Engineer: The target is the molybdopterin synthase sulfur carrier subunit from Thermoproteaceae.

Target sequence: MECTARIRLRFAGVLKIFAGDNEISMEVPCGSTIRDLITKLGSSNPKLFSRLMDGKELMPDIYIAINDIDIRLLKDLATPLKDNDVVLFLSYIHGG

Starting minibinder: MRRRIFRVIPKLALGSDDARKELKKVLRELKESGDRRSIRDFERFVKKFYSEVMEVIKSPKTKKFIEENAKKALSIIEEFL

Co-folded model of the target and the binder:
Amino acid sequence: MECTARIRLRFAGVLKIFAGDNEISMEVPCGSTIRDLITKLGSSNPKLFSRLMDGKELMPDIYIAINDIDIRLLKDLATPLKDNDVVLFLSYIHGG
Amino acid sequence: MRRRIFRVIPKLALGSDDARKELKKVLRELKESGDRRSIRDFERFVKKFYSEVMEVIKSPKTKKFIEENAKKALSIIEEFL
Repeated sequence: MECTARIRLRFAGVLKIFAGDNEISMEVPCGSTIRDLITKLGSSNPKLFSRLMDGKELMPDIYIAINDIDIRLLKDLATPLKDNDVVLFLSYIHGG
Repeated sequence: MRRRIFRVIPKLALGSDDARKELKKVLRELKESGDRRSIRDFERFVKKFYSEVMEVIKSPKTKKFIEENAKKALSIIEEFL
């Protein structure tokens, strides 16, 4: 049987508009990373994906935290996910 | 420069000395070029980032840490205005 983890995705700032909600639940295979989560999210929401990613890197104004811990204190996009993890995505509006 | 500004802002939430050194370097470059608008924009983006993060982070310990780092960053920026 496949192992899956249930992840709560929270969106703040302009990302709420792109996501259509401030929170979404997703299931991902065990051992999935934040990059895998974003990729799966992009399959159903290409506009949100394009707002989060610039090629293989995050857009510069994107902040991501897992369980309130900035992923750059962990393994960045390679950070592994665990069941019931809460992943926050934040963007502040680009001026100009 | 805008990309560099956007990359620095979340690093400040980590409280690292390297992030604060990068902040000072960027501010010095902007001041030396006479680009006061970008310094004011930098201040505005820092305030916006911390305000939005403080609304969504639930851990009191993390909120206190972020708030302390916000005060340090804004104090540094004020020196260049």

Analyst: Every structure and outcome here comes from computational prediction, not from measurement.

Engineer: The first round puts R2Y/F49Y into the binder's first and third helices. What happens?

Analyst: Computed binding goes down. Neither this variant nor the starting design has a reliable placement on the target, so contacts cannot explain it. The start remains the reference.

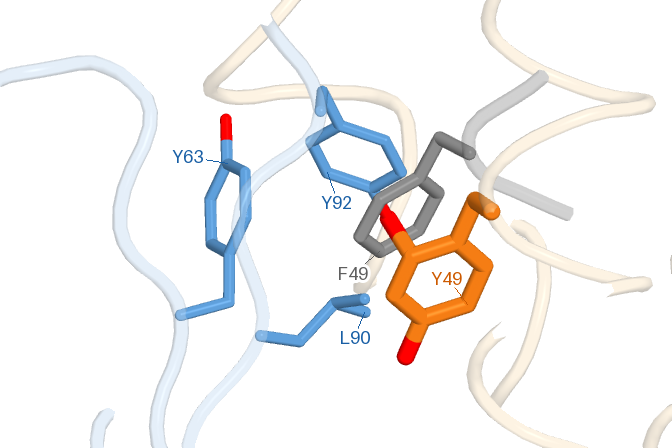
F49Y near target Tyr63, Leu90 and Tyr92, with the old side chain gray, the new one orange and target residues blue. Throughout, dashed lines are the polar contacts of just the one model drawn; the description keeps to bonds found in a majority of the models.

Engineer: What about P10G/F49Q, in the same two helices?

Analyst: That is predicted to be deleterious. Glycine adds flexibility and glutamine replaces an aromatic ring with a polar group, but with both poses uncertain, the cause is unclear.

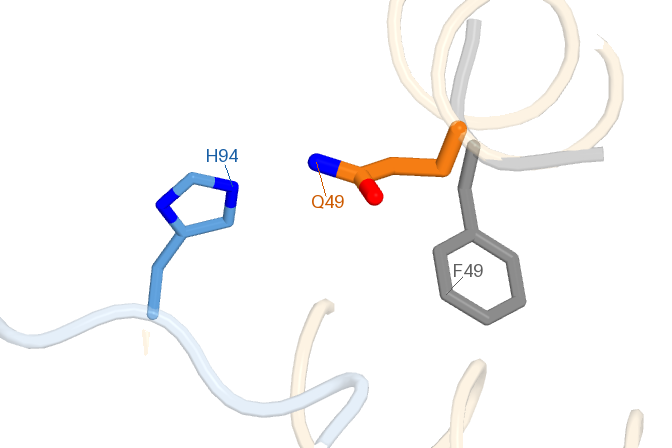
F49Q near target His94, with the old binder laid onto the new pose.

Engineer: And E52K/K58E, reversing charges in the third helix and the following loop?

Analyst: The pair is predicted to be neutral. The binder still finds no dependable pose, and the reference stays.

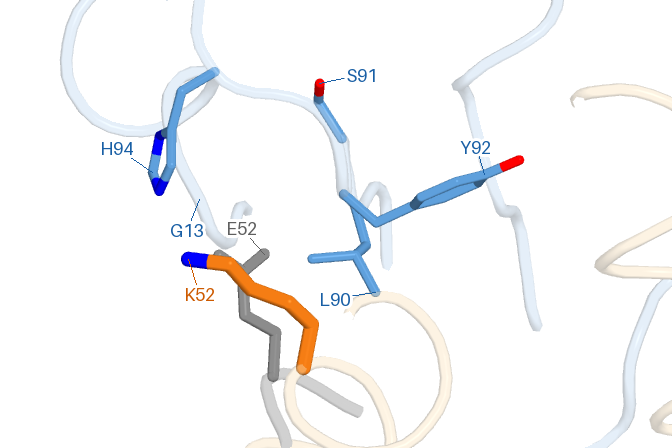
E52K with target Gly13, Leu90, Ser91, Tyr92 and His94.

Engineer: How does R2I/F49H fare?

Analyst: It is predicted to bind worse, again without a trustworthy pose. Every replacement of binder Phe49 so far has been unfavorable, though each came with another substitution.

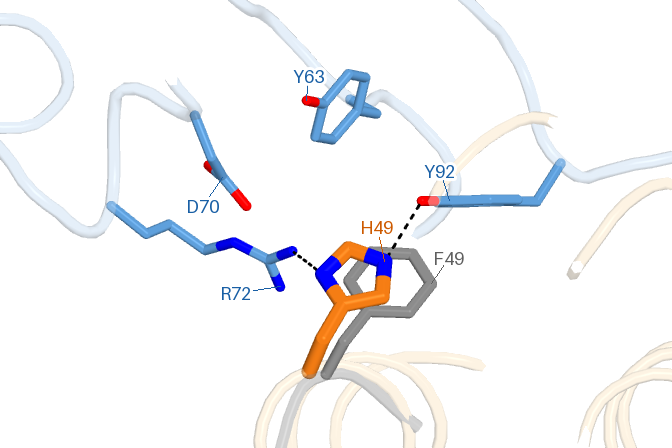
F49H near target Tyr63, Asp70, Arg72 and Tyr92, with the old binder laid onto the new pose.

Engineer: Next is K11A/L14T, both in the first helix.

Analyst: Computed binding goes up sharply, and this becomes the reference. A well-defined pose appears, with binder Thr14 resting against target Asp70, Arg72 and Leu73, and binder Ala11 just grazing Arg72. Removing the lysine may relieve repulsion from that arginine, while small, polar threonine may suit the partly charged patch better than leucine. Their contributions cannot be separated.

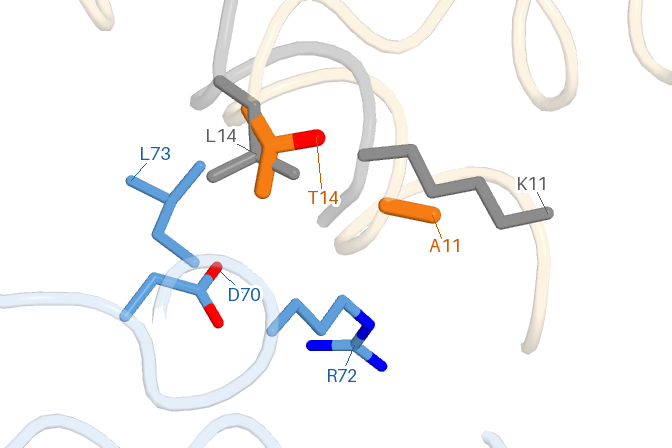
L14T and K11A beside target Asp70, Arg72 and Leu73.

Engineer: What does T14F/I57N do to that design?

Analyst: It is predicted to impair binding severely. In the reference, binder Thr14 meets target Asp70, Arg72 and Leu73, and binder Ile57, in the loop, lies against target Asp68. The variant has no reliable pose. Phenylalanine may crowd the first site, or asparagine may offer too little nonpolar surface at the second.

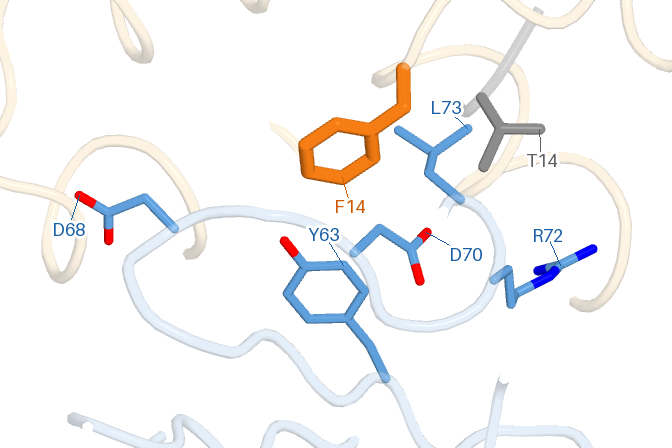
T14F with target Tyr63, Asp68, Asp70, Arg72 and Leu73.

Engineer: And P10N/I57L?

Analyst: That is computed to be strongly unfavorable. The pose becomes uncertain, where previously binder Pro10 sat against target Tyr92 and binder Ile57 against target Asp68. Proline rings often pair well with aromatic faces, so asparagine may be a poor stand-in, though the leucine could also contribute.

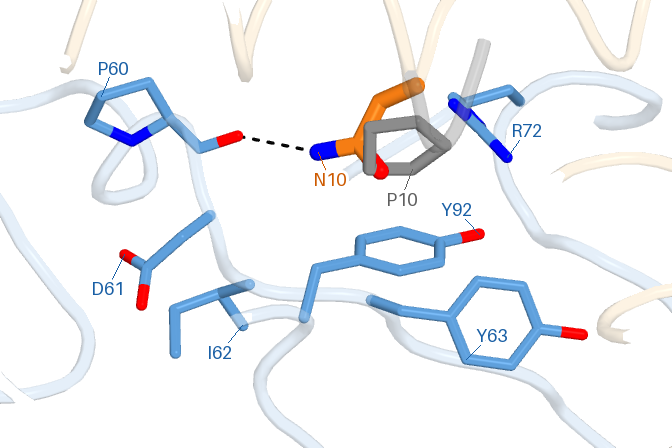
P10N with target Pro60, Asp61, Ile62, Tyr63, Arg72 and Tyr92.

Engineer: F6L/F49L/K58R spans the first helix, third helix and loop. What is the outcome?

Analyst: Computed binding drops steeply, and no clear pose survives. In the reference, binder Phe6 contacts target Pro60 and Ile93 and has a backbone hydrogen bond with Tyr92. Binder Phe49 lies against target Tyr63 and Tyr92, while binder Lys58 has a backbone hydrogen bond with target Asp68 and sits near the similarly charged Arg10. Lost aromatic packing is plausible, but this round cannot single out a substitution.

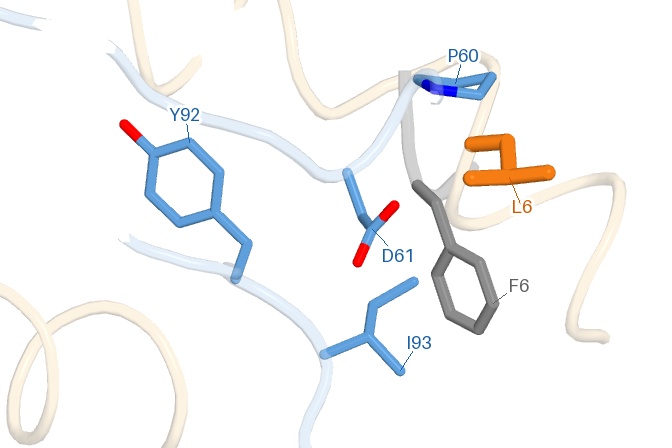
F6L with target Pro60, Asp61, Tyr92 and Ile93.

Engineer: What about larger rings, with P10H/V53F?

Analyst: The variant is predicted to bind far worse. Binder Pro10 had rested on target Tyr92, and binder Val53, in the third helix, on target Tyr63 and Leu90. The pose is now unresolved, perhaps because one or both sites lack room.

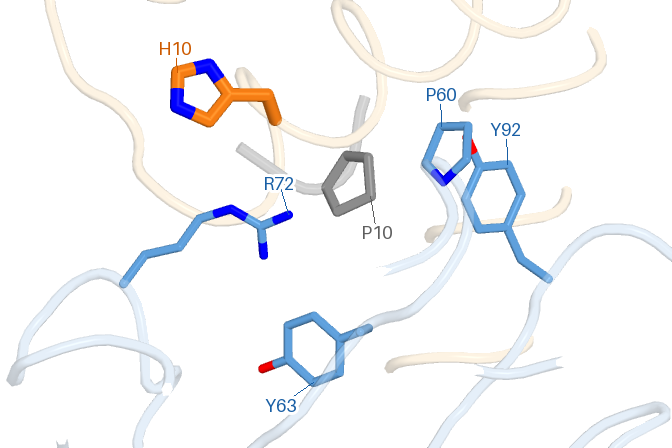
P10H with target Pro60, Tyr63, Arg72 and Tyr92, the variant laid onto the earlier design's pose.

Engineer: Then comes R3N/E52S/V56W, in the first and third helices.

Analyst: This set is predicted to be deleterious. Binder Asn3 still touches target Pro60 but lacks the arginine's salt bridge to Asp54. Binder Ser52 keeps target Leu90 but loses Tyr92. Binder Trp56 reaches target Arg10, Ala12 and Leu90 as well as the valine's partner, Leu88, and binder Arg7 gains a salt bridge to target Glu57. Apparently the added contacts do not make up for the losses, or the tryptophan is itself a burden.

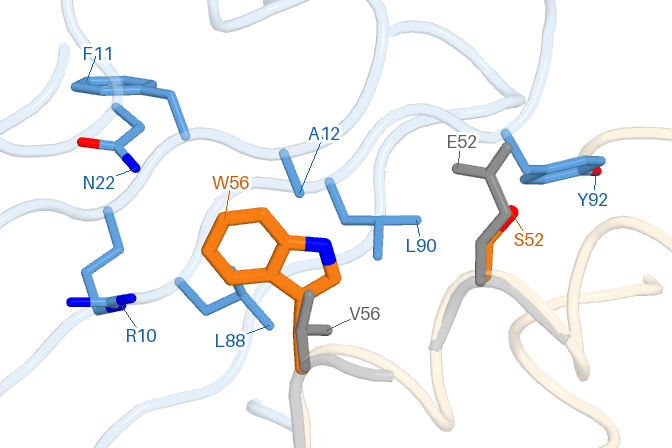
V56W and E52S with target Arg10, Phe11, Ala12, Asn22, Leu88, Leu90 and Tyr92.

Engineer: What if V56W comes with A11Y instead?

Analyst: Computed binding falls a long way. Binder Trp56 makes the same broad contacts, but binder Tyr11 has no stable partner, whereas alanine brushed target Arg72. The pose shifts, bringing binder Phe6, Ala13 and Phe65 against target Asp61, Asp70 and Leu73, respectively. Binder Arg3 loses target Asp54 and Pro60, and Phe6 loses its backbone hydrogen bond with target Tyr92. The added bulk may displace the first helix.

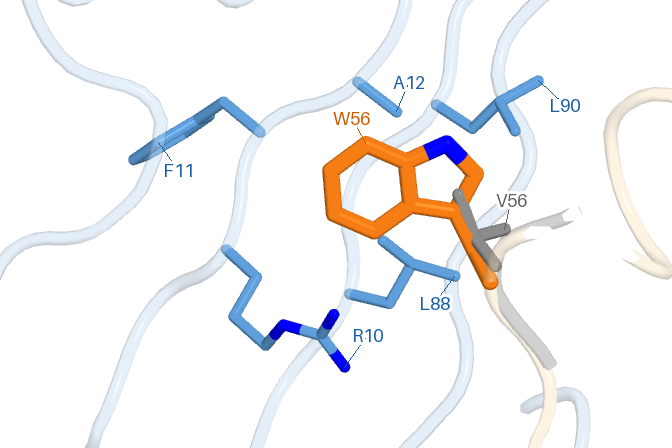
V56W with target Arg10, Phe11, Ala12, Leu88 and Leu90.

Engineer: How about F6L with K25D, in the second helix?

Analyst: That is predicted to improve binding, and it becomes the reference. Binder Leu6 keeps the contacts with target Pro60 and Ile93 and the backbone hydrogen bond with Tyr92, and now also packs against that tyrosine. Leucine may fit this hydrophobic patch more snugly. Binder position 25 stays off the interface, although an indirect effect is possible. The earlier F6L/F49L/K58R loss now seems more likely to involve F49L or K58R.

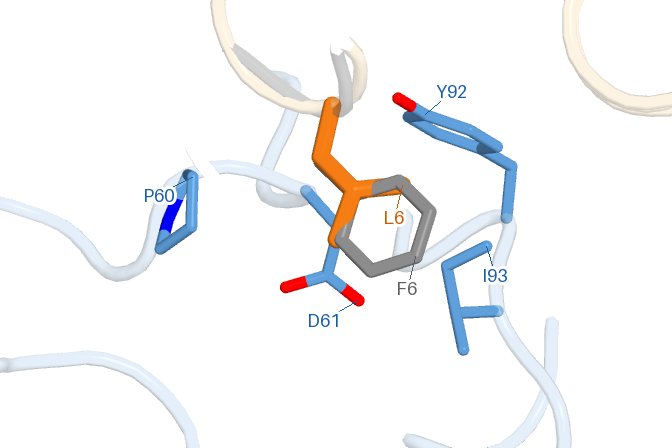
F6L beside target Pro60, Asp61, Tyr92 and Ile93.

Engineer: What follows from R20Y/V53L?

Analyst: The design is predicted to bind worse. Binder position 20, in the second helix, has no lasting target contact either way. Binder Leu53 meets target Tyr63 and Leu90 as valine did, but binder Arg7 slips off target Pro60. The longer leucine might nudge the helices, though the contacts leave this unsettled.

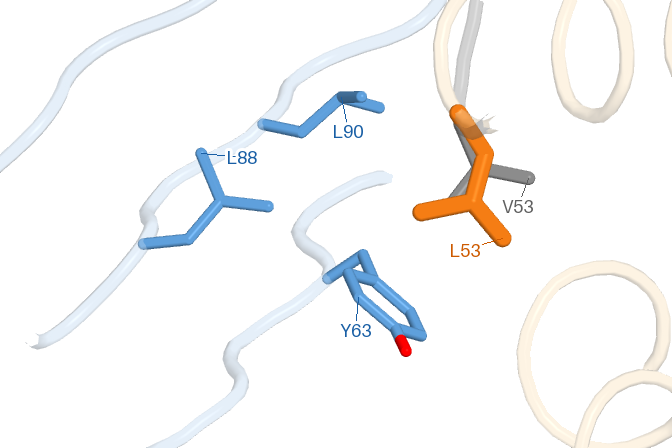
V53L with target Tyr63, Leu88 and Leu90.

Engineer: And L6V/R7M/S59T, in the first helix and the loop?

Analyst: Together they are computed to be unfavorable. Binder Val6 keeps target Pro60, Ile93 and the backbone hydrogen bond, but trades packing on Tyr92 for Asp61. Binder Met7 touches target Pro60 as arginine did. Binder Thr59 retains serine's packing and backbone hydrogen bond with target Asp68 and adds a further hydrogen bond to it. Valine's shorter reach or the lost positive charge may outweigh that addition.

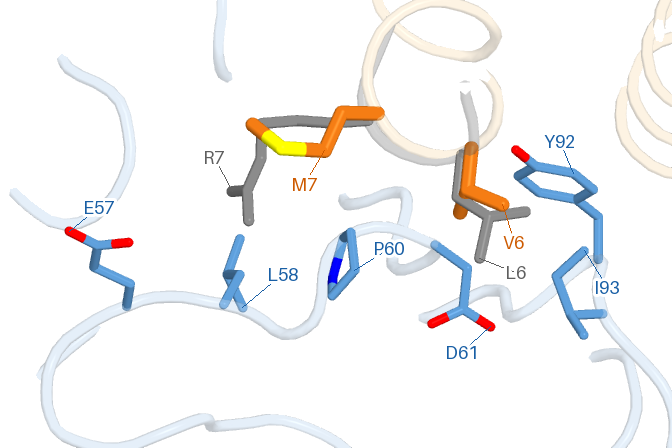
L6V and R7M with target Glu57, Leu58, Pro60, Asp61, Tyr92 and Ile93.

Engineer: What about K48A, in the third helix, with I57L?

Analyst: Computed binding goes down. Binder Lys48 lay along target Tyr92 and His94, while alanine only skims Tyr92. Binder Leu57 still contacts target Asp68, but binder Val53 loses target Leu90. Either the shorter side chain or the altered branching could loosen the packing. Since a pose persists with Leu57 here, P10N looks the likelier reason that P10N/I57L had none.

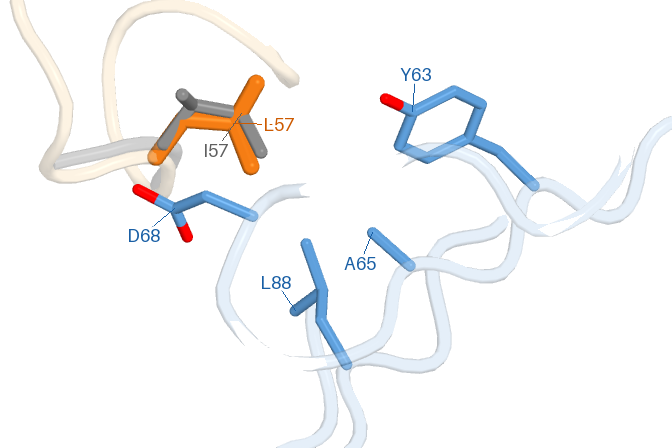
I57L with target Tyr63, Ala65, Asp68 and Leu88.

Engineer: How does P10F/I57R come out?

Analyst: It is predicted to be highly deleterious. The contacts of binder Pro10 with target Tyr92 and binder Ile57 with target Asp68 give way to an uncertain pose. Arginine could in principle pair with the aspartate, but no such rescue appears. Both positions may need their native shapes, though neither has been changed alone.

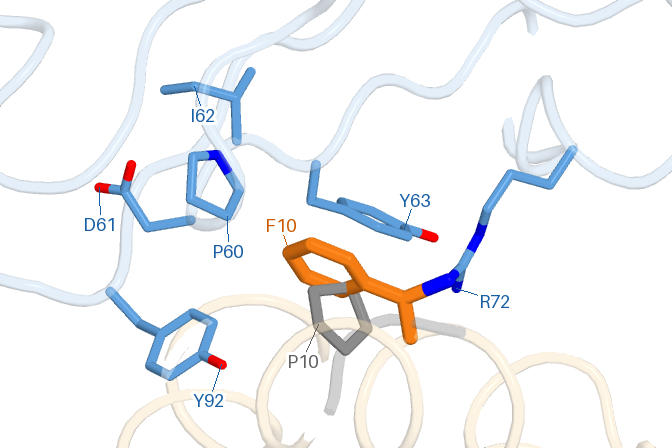
P10F with target Pro60, Asp61, Ile62, Tyr63, Arg72 and Tyr92.

Engineer: And S33R/T62A/A70M, in the second and fourth helices?

Analyst: This combination is predicted to bind far better, and it becomes the reference. Binder positions 33 and 70 have no persistent target contact before or after, and binder Ala62 only brushes target Asp68, as threonine did. Elsewhere, binder Arg7 gains a hydrogen bond to the backbone of target Leu58, and binder Ile57 gains packing against target Tyr63. Alanine and methionine both favor helices, so the effect may come through the binder's fold, but the substituted residues' own contacts do not explain it.

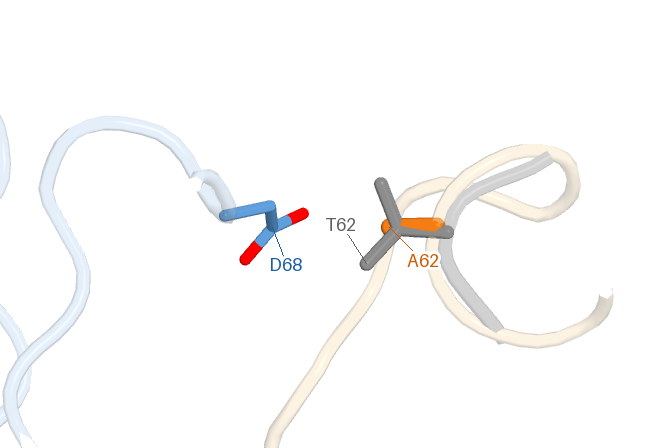
T62A beside target Asp68.

Engineer: Which design is best overall?

Analyst: That last one, which carries F6L/K11A/L14T/K25D/S33R/T62A/A70M. It has a confidently modelled interface and is predicted to bind far better than the start.

Final sequence: MRRRILRVIPALATGSDDARKELKDVLRELKERGDRRSIRDFERFVKKFYSEVMEVIKSPKAKKFIEENMKKALSIIEEFL

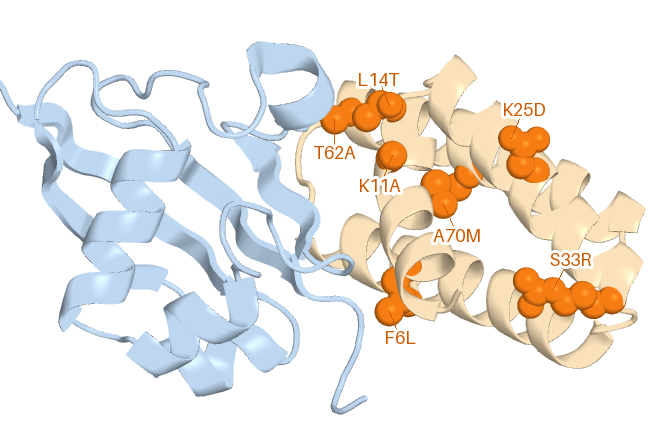
The final complex, with the target pale blue, the binder pale orange and side chains that differ from the start as orange spheres.

Engineer: So what does this target want from a binder?

Analyst: The predictions favor close nonpolar packing on target Pro60, Tyr63, Leu88, Leu90, Tyr92 and Ile93. The binder's first helix supplies Leu6, Ile9 and Pro10, its third supplies aromatic Phe45 and Phe49 with compact Val53 and Val56, and its loop adds Ile57. Near target Asp70, Arg72 and Leu73, they favor small, uncharged residues, namely binder Ala11 and Thr14.

Polar contacts complete the modelled interface. Binder Arg3 and Arg7 pair with target Asp54 and Glu57, binder Arg2 bonds to the backbone of target Gly96, and binder Glu52 bonds to target His94. Binder Lys58 and Ser59 make backbone hydrogen bonds with target Asp68.

The predictions disfavor designs that replace binder Pro10, Phe49 or Ile57, add bulk at positions 11, 14, 53 or 56, or remove the first helix's arginines. Because substitutions always came in groups, these position preferences remain inferences, and extra contacts alone do not guarantee better computed binding.